# Side-chain edits in an antibody Fv against Darcynin 1

This site on Darcynin 1, a protein from Pseudomonadota, poses a problem of mixed chemistry. Its helices, strands and loops present arginines, acidic side chains and nonpolar groups, and a binder that covers them has to compensate for the water they give up.

The binder was an antibody Fv, edited in steps. Each variant was compared with the parent sequence, meaning the best design up to that point. All structures and binding outcomes here were computed, and none was measured.

Target sequence: MITVFVLLKTTREWLRLERSERNRIADTVLSTVLPDNKVTLRMFDAEAFTTKCTDVAMFEAEDMESFYFAIERLRDSELITKPYFEMVDIIPSLENGYKAFEKAS

Starting Fv: VH: QVQLVQSGAEVKKPGSSVKVSCKASGGNVVSDEIHWVRQAPGQGLEWMGEIVLFTGVTDYNQRFKGRVTITADESTSTAYMELSSLRSEDTAVYYCARERIFLTLSKINIWGQGTLVTVSS VL: DIVMTQTPLSLSVTPGQPASISCRSSQSLVNIHGITRLHWYLQKPGQSPQLLIYEGSNRYSGVPDRFSGSGSGTDFTLKISRVEAEDVGVYYCMQSFETPLTFGQGTKLEIK

The two are predicted to dock like this:
Amino acid sequence: MITVFVLLKTTREWLRLERSERNRIADTVLSTVLPDNKVTLRMFDAEAFTTKCTDVAMFEAEDMESFYFAIERLRDSELITKPYFEMVDIIPSLENGYKAFEKAS
Amino acid sequence: QVQLVQSGAEVKKPGSSVKVSCKASGGNVVSDEIHWVRQAPGQGLEWMGEIVLFTGVTDYNQRFKGRVTITADESTSTAYMELSSLRSEDTAVYYCARERIFLTLSKINIWGQGTLVTVSS
Amino acid sequence: DIVMTQTPLSLSVTPGQPASISCRSSQSLVNIHGITRLHWYLQKPGQSPQLLIYEGSNRYSGVPDRFSGSGSGTDFTLKISRVEAEDVGVYYCMQSFETPLTFGQGTKLEIK
Repeated sequence: MITVFVLLKTTREWLRLERSERNRIADTVLSTVLPDNKVTLRMFDAEAFTTKCTDVAMFEAEDMESFYFAIERLRDSELITKPYFEMVDIIPSLENGYKAFEKAS
Repeated sequence: QVQLVQSGAEVKKPGSSVKVSCKASGGNVVSDEIHWVRQAPGQGLEWMGEIVLFTGVTDYNQRFKGRVTITADESTSTAYMELSSLRSEDTAVYYCARERIFLTLSKINIWGQGTLVTVSS
Repeated sequence: DIVMTQTPLSLSVTPGQPASISCRSSQSLVNIHGITRLHWYLQKPGQSPQLLIYEGSNRYSGVPDRFSGSGSGTDFTLKISRVEAEDVGVYYCMQSFETPLTFGQGTKLEIK
């Protein structure tokens, strides 16, 4: 199980869309990026706390391959290619990684 | 944190227009959308329209048939709602409310204090 | 337009007792990922509406845990586990699935 934080920032193109079109695109992209339960997603509001990004997407994946497939689907989606969001950073993480290292030592 | 401050109460004659302002304090946030909602005395809430502050993109409730015009001044973080051809049934408290535009989450969480518009002859 | 129907329109409750308010939409408000575009507001006497529950079941910041939202598809419920005097006001459901955004008629909660 790995956790990857993807930092996203809205673009003017996203903000030009009507509500119904924003909803449709978000639904389509999420269906495409997350076709099964091997990868799950939680979204967090960051705009009030930083100027670097507007959203943080927290992906939880069974393994790196599952995440890699999800991120490739995201990179190919309208969300990124139009672009509606800018992918600012990708931060792979292991929950309690240092604890696991201590046990293996 | 963000506050919405609306212009003061107005008394108008039938056939005239009113323009209500809504100033967002706490910064000019790229993802802010301002909604206009009215409430006639003793009645429920009625959505009038929305505007994205950064781009000026609008959407309107067709019930008002072009009588409503929503504009924004990004430099002052202020939205305006103008209602024309006023009738007595337009007497209401007019609220502005803020929504952030996120990929998946959407909530209207902050409301202005309301502006009473009275239409009387 | 999505029609939002609330029941009851008026509710009189003894303090400490539970209350339940129903909201029905004319079409589903839940997308294929389970995201619910249904929200609950309270308008206390003389005040602006305030957000209670967003996206079906999420309590907004500062809202007491005696408030809960549930529901699916077209049928939604706001529950107050123990009504207090400060809960008096008019409760509205609202959909943000599509424009025009629409509200239920409101449910007036009174203390008996």

Binder residues are labelled heavy or light, and residues with no chain label belong to the target. Numbering runs sequentially along each chain and follows no antibody scheme.

## Step 1: asparagine in place of light His33

Asparagine went in place of light His33, in CDR-L1. The starting Fv could not be placed reliably on the target, so the histidine's contacts were unknown.

Predicted binding was essentially unchanged, and the edit was not kept. The asparagine was modelled with a hydrogen bond to the backbone of Asp27, which apparently did too little to improve the whole complex.

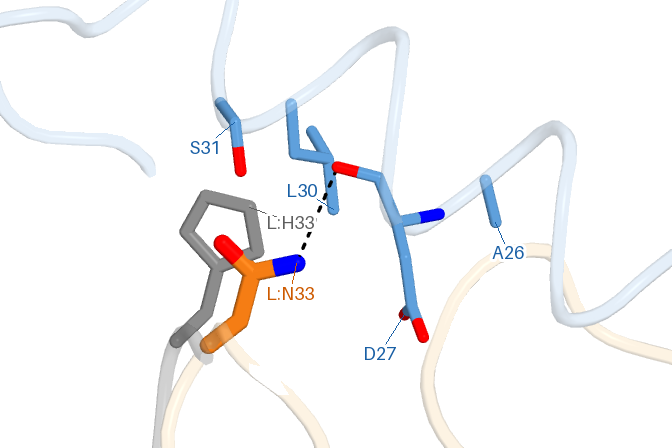
Asparagine (orange) in place of light His33 (gray), with target residues Ala26, Asp27, Leu30 and Ser31 in blue. In every panel, a dashed line is a polar contact in that particular model; the discussion ignores those that don't recur across predictions.

## Step 2: methionine in place of heavy Phe102

In CDR-H3, methionine was put in place of heavy Phe102. The parent sequence was still the starting Fv, so no contacts could be assigned to the phenylalanine.

The modelled interaction got stronger, and this variant became the parent sequence. The methionine lay against Phe44 and Asp45, on a target strand. A flexible, unbranched side chain may have fitted that surface more easily than a rigid ring.

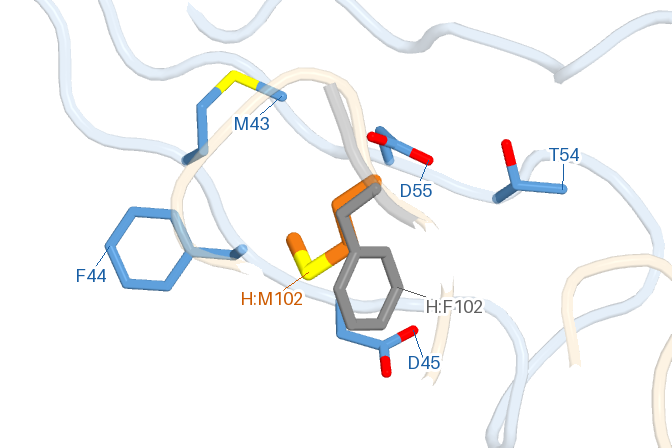
Methionine in place of heavy Phe102, with target residues Met43, Phe44, Asp45, Thr54 and Asp55.

## Step 3: histidine in place of heavy Leu103, methionine in place of light His33

This step combined histidine in place of heavy Leu103 (CDR-H3) with methionine in place of light His33. The leucine had nestled among Trp14, Ala26, Met43, Leu79 and Phe85, with its backbone hydrogen-bonded to Asp55. Light His33 had touched Leu30 and Ser31, hydrogen-bonding to the serine's backbone and side chain.

Predicted binding was greatly reduced, and neither edit was retained. The Fv no longer had a reliable position on the target. A polar ring in a nonpolar pocket could account for that, as could the loss of the light-chain hydrogen bonds, and this step alone could not separate them.

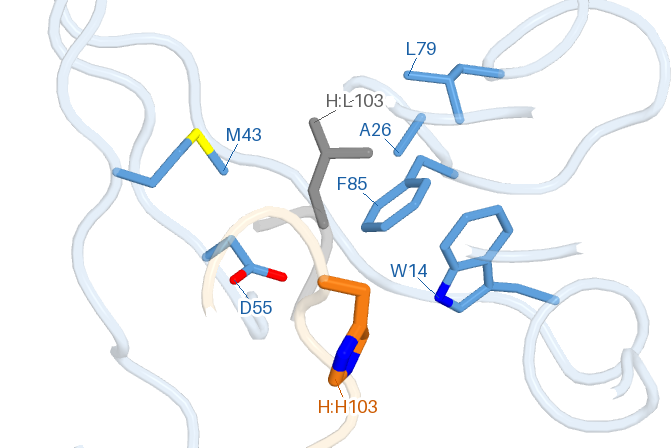
Histidine in place of heavy Leu103, with target residues Trp14, Ala26, Met43, Asp55, Leu79 and Phe85.

## Step 4: phenylalanine in place of light Leu101

Phenylalanine was tried in place of light Leu101, a CDR-L3 residue that had rested against Arg19.

The edit was predicted to improve binding and was carried forward. The ring also met Arg19, and its flat face probably suited the arginine better than a branched aliphatic group did. Elsewhere, heavy Phe54 and heavy Thr55 gained contacts with Leu15, heavy Val57 reached Glu18, and heavy Asp59 no longer sat near that glutamate's like charge. These shifts may have contributed, although heavy Leu103 lost its backbone bond to Asp55 and heavy Leu105 left Met43.

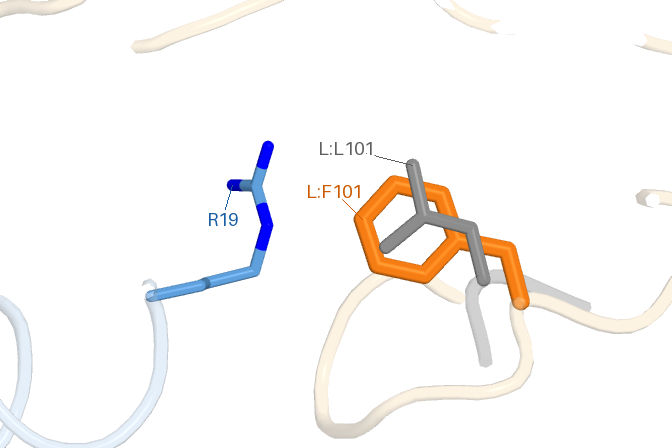
Phenylalanine in place of light Leu101, with target Arg19.

## Step 5: tyrosine in place of light Phe101

Tyrosine in place of light Phe101 added a hydroxyl to the ring that lay against Arg19.

The modelled interaction got weaker, so phenylalanine stayed. Tyrosine kept the contact with Arg19 and added a hydrogen bond to it. Heavy Leu103 regained its bond to Asp55 and light Ile32 met Asp27, but light Asn31 lost its hydrogen bond to Asp27. That loss, or the cost of partly burying a hydroxyl, may have outweighed the gains.

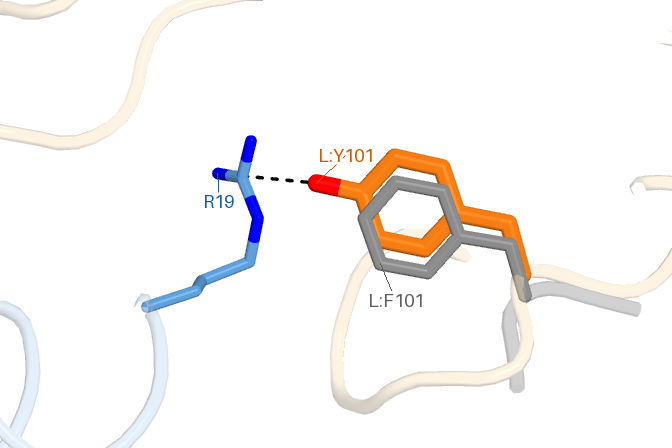
Tyrosine in place of light Phe101, with target Arg19.

## Step 6: asparagine in place of heavy Glu99

Heavy Glu99, in CDR-H3, had formed a salt bridge with Arg19, and asparagine was put in its place.

Predicted binding was reduced, and the parent sequence stood. The shorter, neutral side chain only grazed Arg19. The likeliest cause was the loss of a negative charge within reach of the arginine.

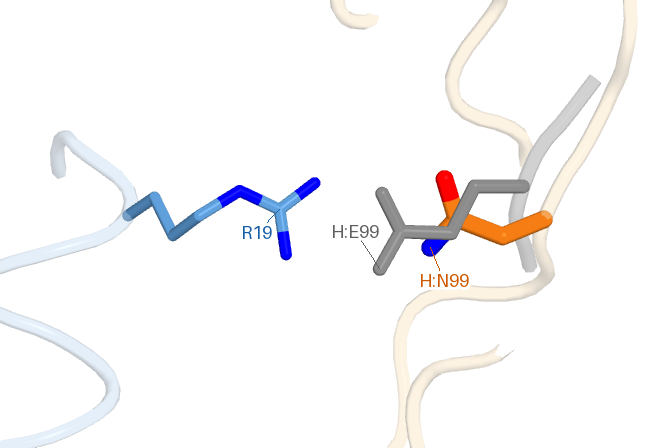
Asparagine in place of heavy Glu99, with target Arg19.

## Step 7: glutamate in place of light Thr99

Glutamate went in place of light Thr99, a CDR-L3 residue that had made only marginal contact with Arg19.

This edit was predicted to impair binding and was dropped. The glutamate lay along Arg19 and formed a salt bridge with it, so the contacts did not explain the result. Possibly the arginine, already paired with heavy Glu99, had too little to offer another carboxylate.

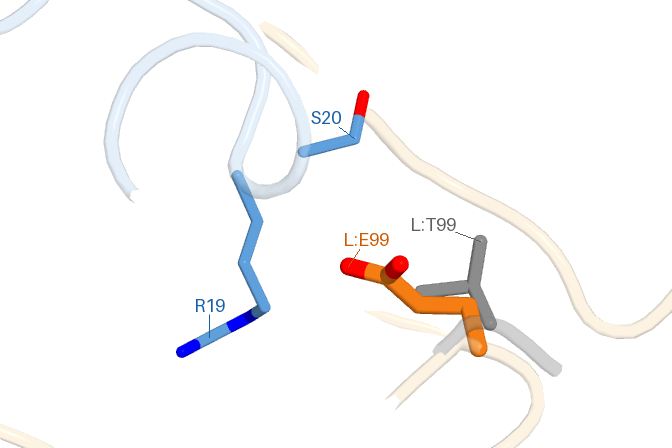
Glutamate in place of light Thr99, with target residues Arg19 and Ser20.

## Step 8: aspartate in place of light Asn31

In CDR-L1, aspartate was tried in place of light Asn31, which had hydrogen-bonded to Asp27.

The result was a weaker modelled interaction, and the asparagine was retained. The aspartate brought a negative charge close to that of Asp27. Trading a hydrogen bond for repulsion probably cost more than a new contact between light Ile32 and Asp27 returned.

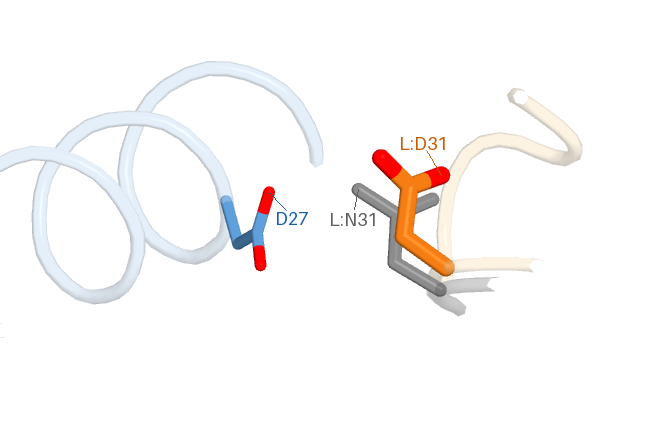
Aspartate in place of light Asn31, with target Asp27.

## Step 9: alanine in place of heavy Phe54

Alanine was put in place of heavy Phe54, in CDR-H2, whose ring had leaned on Arg12 and Leu15.

Predicted binding improved, and the alanine entered the parent sequence. The ring's contacts were gone, but the backbone at this position now hydrogen-bonded to Arg12. Removing bulk may have let the arginine approach the main chain.

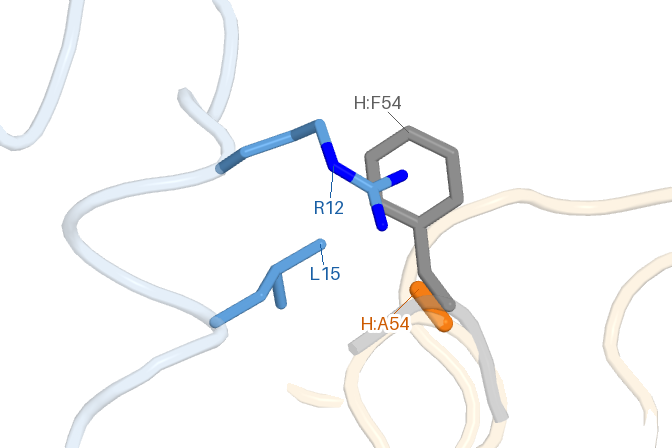
Alanine in place of heavy Phe54, with target residues Arg12 and Leu15.

## Step 10: alanine in place of heavy Thr55

Alanine went in place of heavy Thr55, also in CDR-H2. The threonine had touched Leu15 and Arg16 and hydrogen-bonded to the backbone of Leu15.

With this edit the modelled interaction got weaker, and the parent sequence was kept. Alanine still touched both residues but had no hydroxyl to offer the backbone, which suggested that the hydrogen bond was the threonine's main advantage.

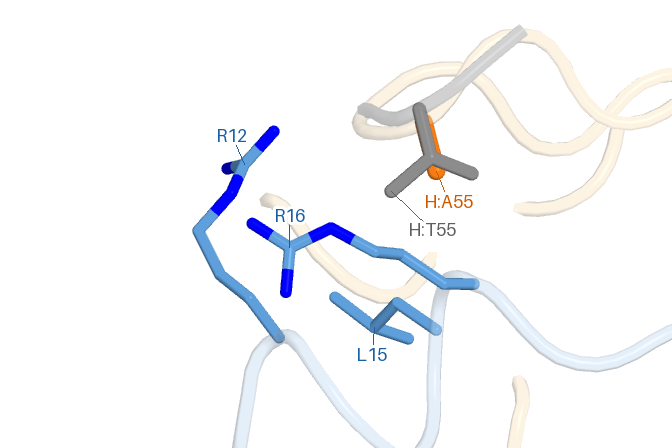
Alanine in place of heavy Thr55, with target residues Arg12, Leu15 and Arg16.

## Step 11: histidine in place of heavy Leu103

Here histidine in place of heavy Leu103 was the only edit. The leucine had contacted Trp14, Ala26, Met43, Leu79 and Phe85, and its backbone had bonded to Asp55.

The edit was predicted to impair binding severely and was discarded. Of those partners, histidine kept only Met43. Contacts also vanished between heavy Arg100 and Asp45, heavy Met102 and Phe44, and the hydrogen-bonding side chains of light His33 and Ser31. The leucine appeared to anchor the loop in a pocket ill suited to a polar ring. This edit could therefore have accounted for much of the loss in step 3, where the methionine's own effect remained unknown.

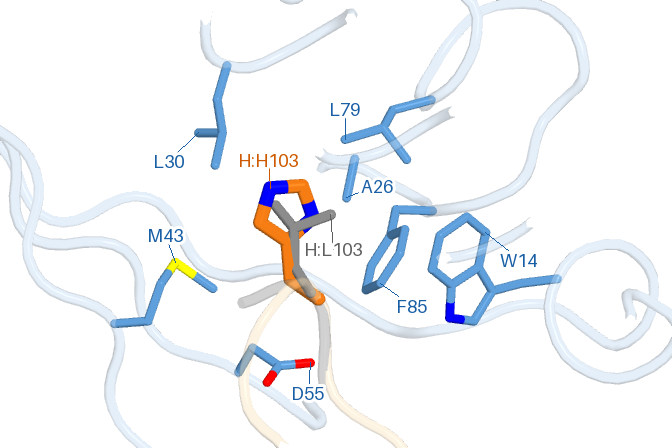
Histidine in place of heavy Leu103, with target residues Trp14, Ala26, Leu30, Met43, Asp55, Leu79 and Phe85.

## Step 12: leucine in place of light Ile32

Leucine was tried in place of light Ile32, a CDR-L1 residue that had just brushed Asp27 and Ser31.

Predicted binding stayed about level, and isoleucine remained. Leucine made the same faint contacts, so the branching of this side chain probably mattered little to the target.

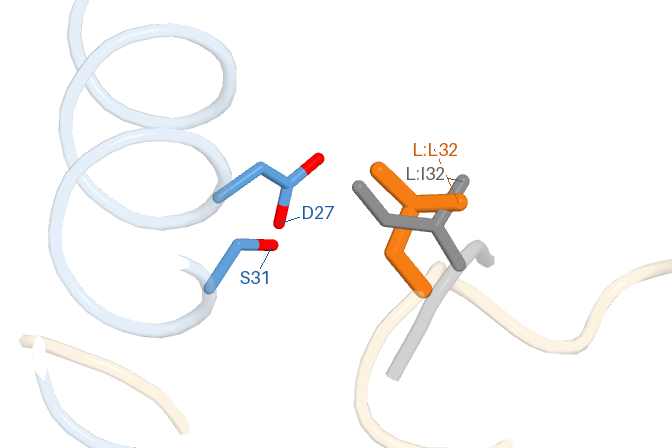
Leucine in place of light Ile32, with target residues Asp27 and Ser31.

## Step 13: aspartate in place of heavy Val30, glutamine in place of heavy Arg100

This step paired aspartate in place of heavy Val30 (CDR-H1) with glutamine in place of heavy Arg100 (CDR-H3). The valine's backbone had hydrogen-bonded to Glu47. The arginine had lain against Asp45 and Glu47, forming salt bridges with them.

Together the edits made the modelled interaction stronger, and both were carried forward. The aspartate scarcely reached Leu15, while the glutamine rested on Glu47. Heavy Arg98 now formed a salt bridge with Glu47, which lost its hydrogen bonds to heavy Ser31. Heavy Asn28 met Thr51, and heavy Met102 exchanged Phe44 for Asp55. The benefit may have come from this wider rearrangement, and neither edit could be credited alone.

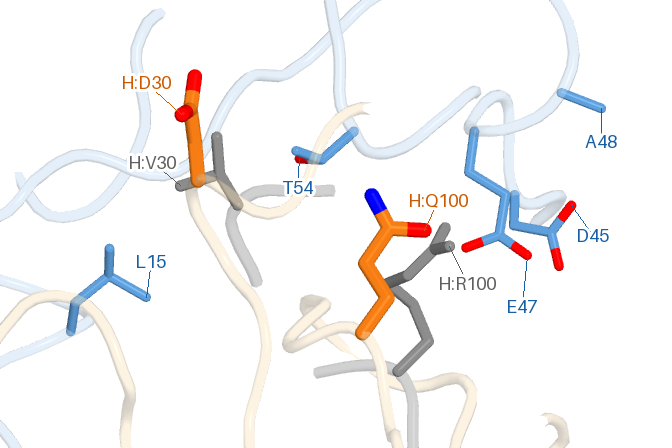
Glutamine in place of heavy Arg100 and aspartate in place of heavy Val30, with target residues Leu15, Asp45, Glu47, Ala48 and Thr54.

## Step 14: glutamine in place of light Phe101

Glutamine was put in place of light Phe101, whose ring still sat against Arg19.

A reduction in predicted binding followed, and the edit was set aside. Glutamine also contacted Arg19, but heavy Val57 left Glu18 and heavy Asp59 came near that like charge. Light His33 lost its hold on Asp27, although light Asn31 gained contact there and the backbone of heavy Met102 bonded to Trp14. A flexible amide may have supported this region less well than the ring.

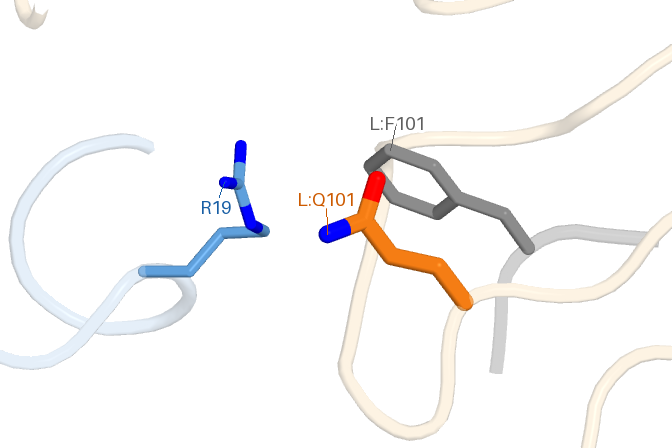
Glutamine in place of light Phe101, with target Arg19.

## Step 15: leucine in place of light Phe101

Leucine in place of light Phe101 exchanged the ring beside Arg19 for the starting residue.

The modelled interaction got much weaker, and the parent sequence was retained. Leucine still touched Arg19. However, heavy Asp59 again approached Glu18 as heavy Val57 left it, heavy Thr104 left Met43, and light His33 lost its bond to the Asp27 backbone. New hydrogen bonds from heavy His35 to Arg19 and from the heavy Met102 backbone to Trp14 did not compensate. The shape of this side chain seemed to influence how the surrounding loops sat.

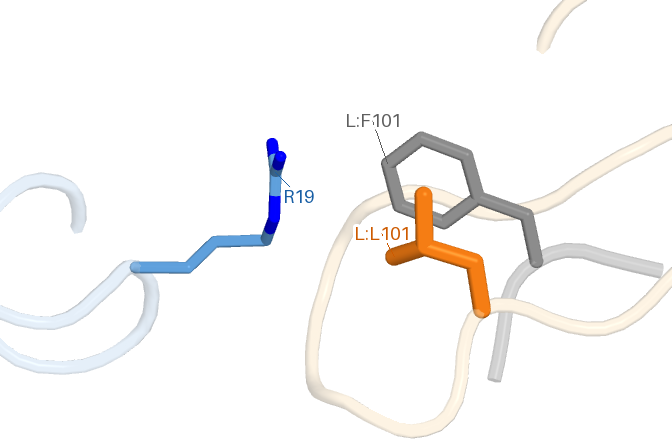
Leucine in place of light Phe101, with target Arg19.

## Step 16: aspartate in place of heavy Glu33

In CDR-H1, aspartate went in place of heavy Glu33, which had formed salt bridges with Arg19 and Arg22.

Predicted binding was little changed, and glutamate stayed. The shorter acid kept the bridge to Arg19 and lost the one to Arg22, while the backbone of heavy Met102 gained a hydrogen bond to Trp14. Either these changes offset each other or the Arg22 bridge may have contributed little.

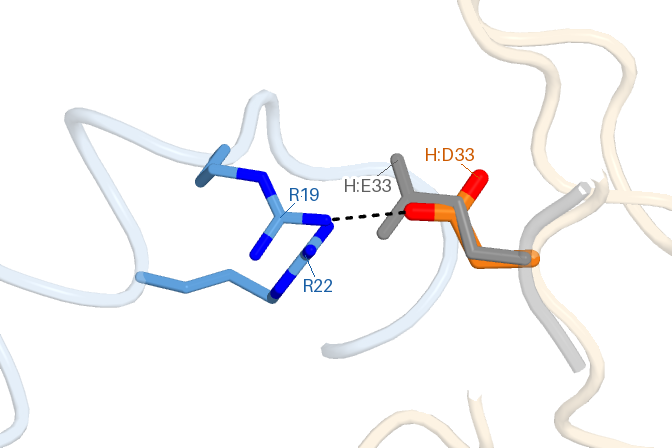
Aspartate in place of heavy Glu33, with target residues Arg19 and Arg22.

## The resulting Fv

The best design was the variant from step 13. Its heavy chain carried aspartate in place of Val30, alanine in place of Phe54, glutamine in place of Arg100 and methionine in place of Phe102, and its light chain had phenylalanine in place of Leu101. Predicted binding was greatly improved over the starting Fv, and the interface was modelled with moderate confidence.

Final Fv: VH: QVQLVQSGAEVKKPGSSVKVSCKASGGNVDSDEIHWVRQAPGQGLEWMGEIVLATGVTDYNQRFKGRVTITADESTSTAYMELSSLRSEDTAVYYCAREQIMLTLSKINIWGQGTLVTVSS VL: DIVMTQTPLSLSVTPGQPASISCRSSQSLVNIHGITRLHWYLQKPGQSPQLLIYEGSNRYSGVPDRFSGSGSGTDFTLKISRVEAEDVGVYYCMQSFETPFTFGQGTKLEIK

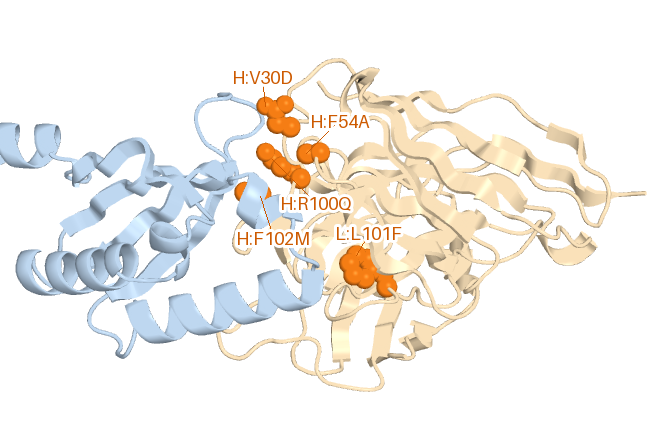
The whole final complex, with the target in pale blue, the binder in pale orange and the side chains that differ from the start as orange spheres.

## What the predictions favored

The predictions favored a nonpolar anchor, heavy Leu103, in the pocket lined by Trp14, Ala26, Met43, Leu79 and Phe85, with flexible heavy Met102 beside it. At Arg19 they favored the plain aromatic ring of light Phe101 and the charge of heavy Glu99. Heavy Glu33, where aspartate served about equally, and heavy Glu50, which was not varied, also paired with that arginine.

Neutral hydrogen-bonding side chains suited light Asn31, facing Asp27, and heavy Thr55, facing the Leu15 backbone. A small residue was preferred at heavy position 54, and heavy Asp30 and heavy Gln100 were favored as a pair.

The choices to avoid were, above all, histidine at heavy position 103 and leucine at light position 101. The predictions also went against tyrosine or glutamine at light position 101, acids at light positions 31 and 99, and removing the charge of heavy Glu99 or the hydroxyl of heavy Thr55. Around Arg19, an added hydrogen bond or salt bridge was not enough to improve predicted binding.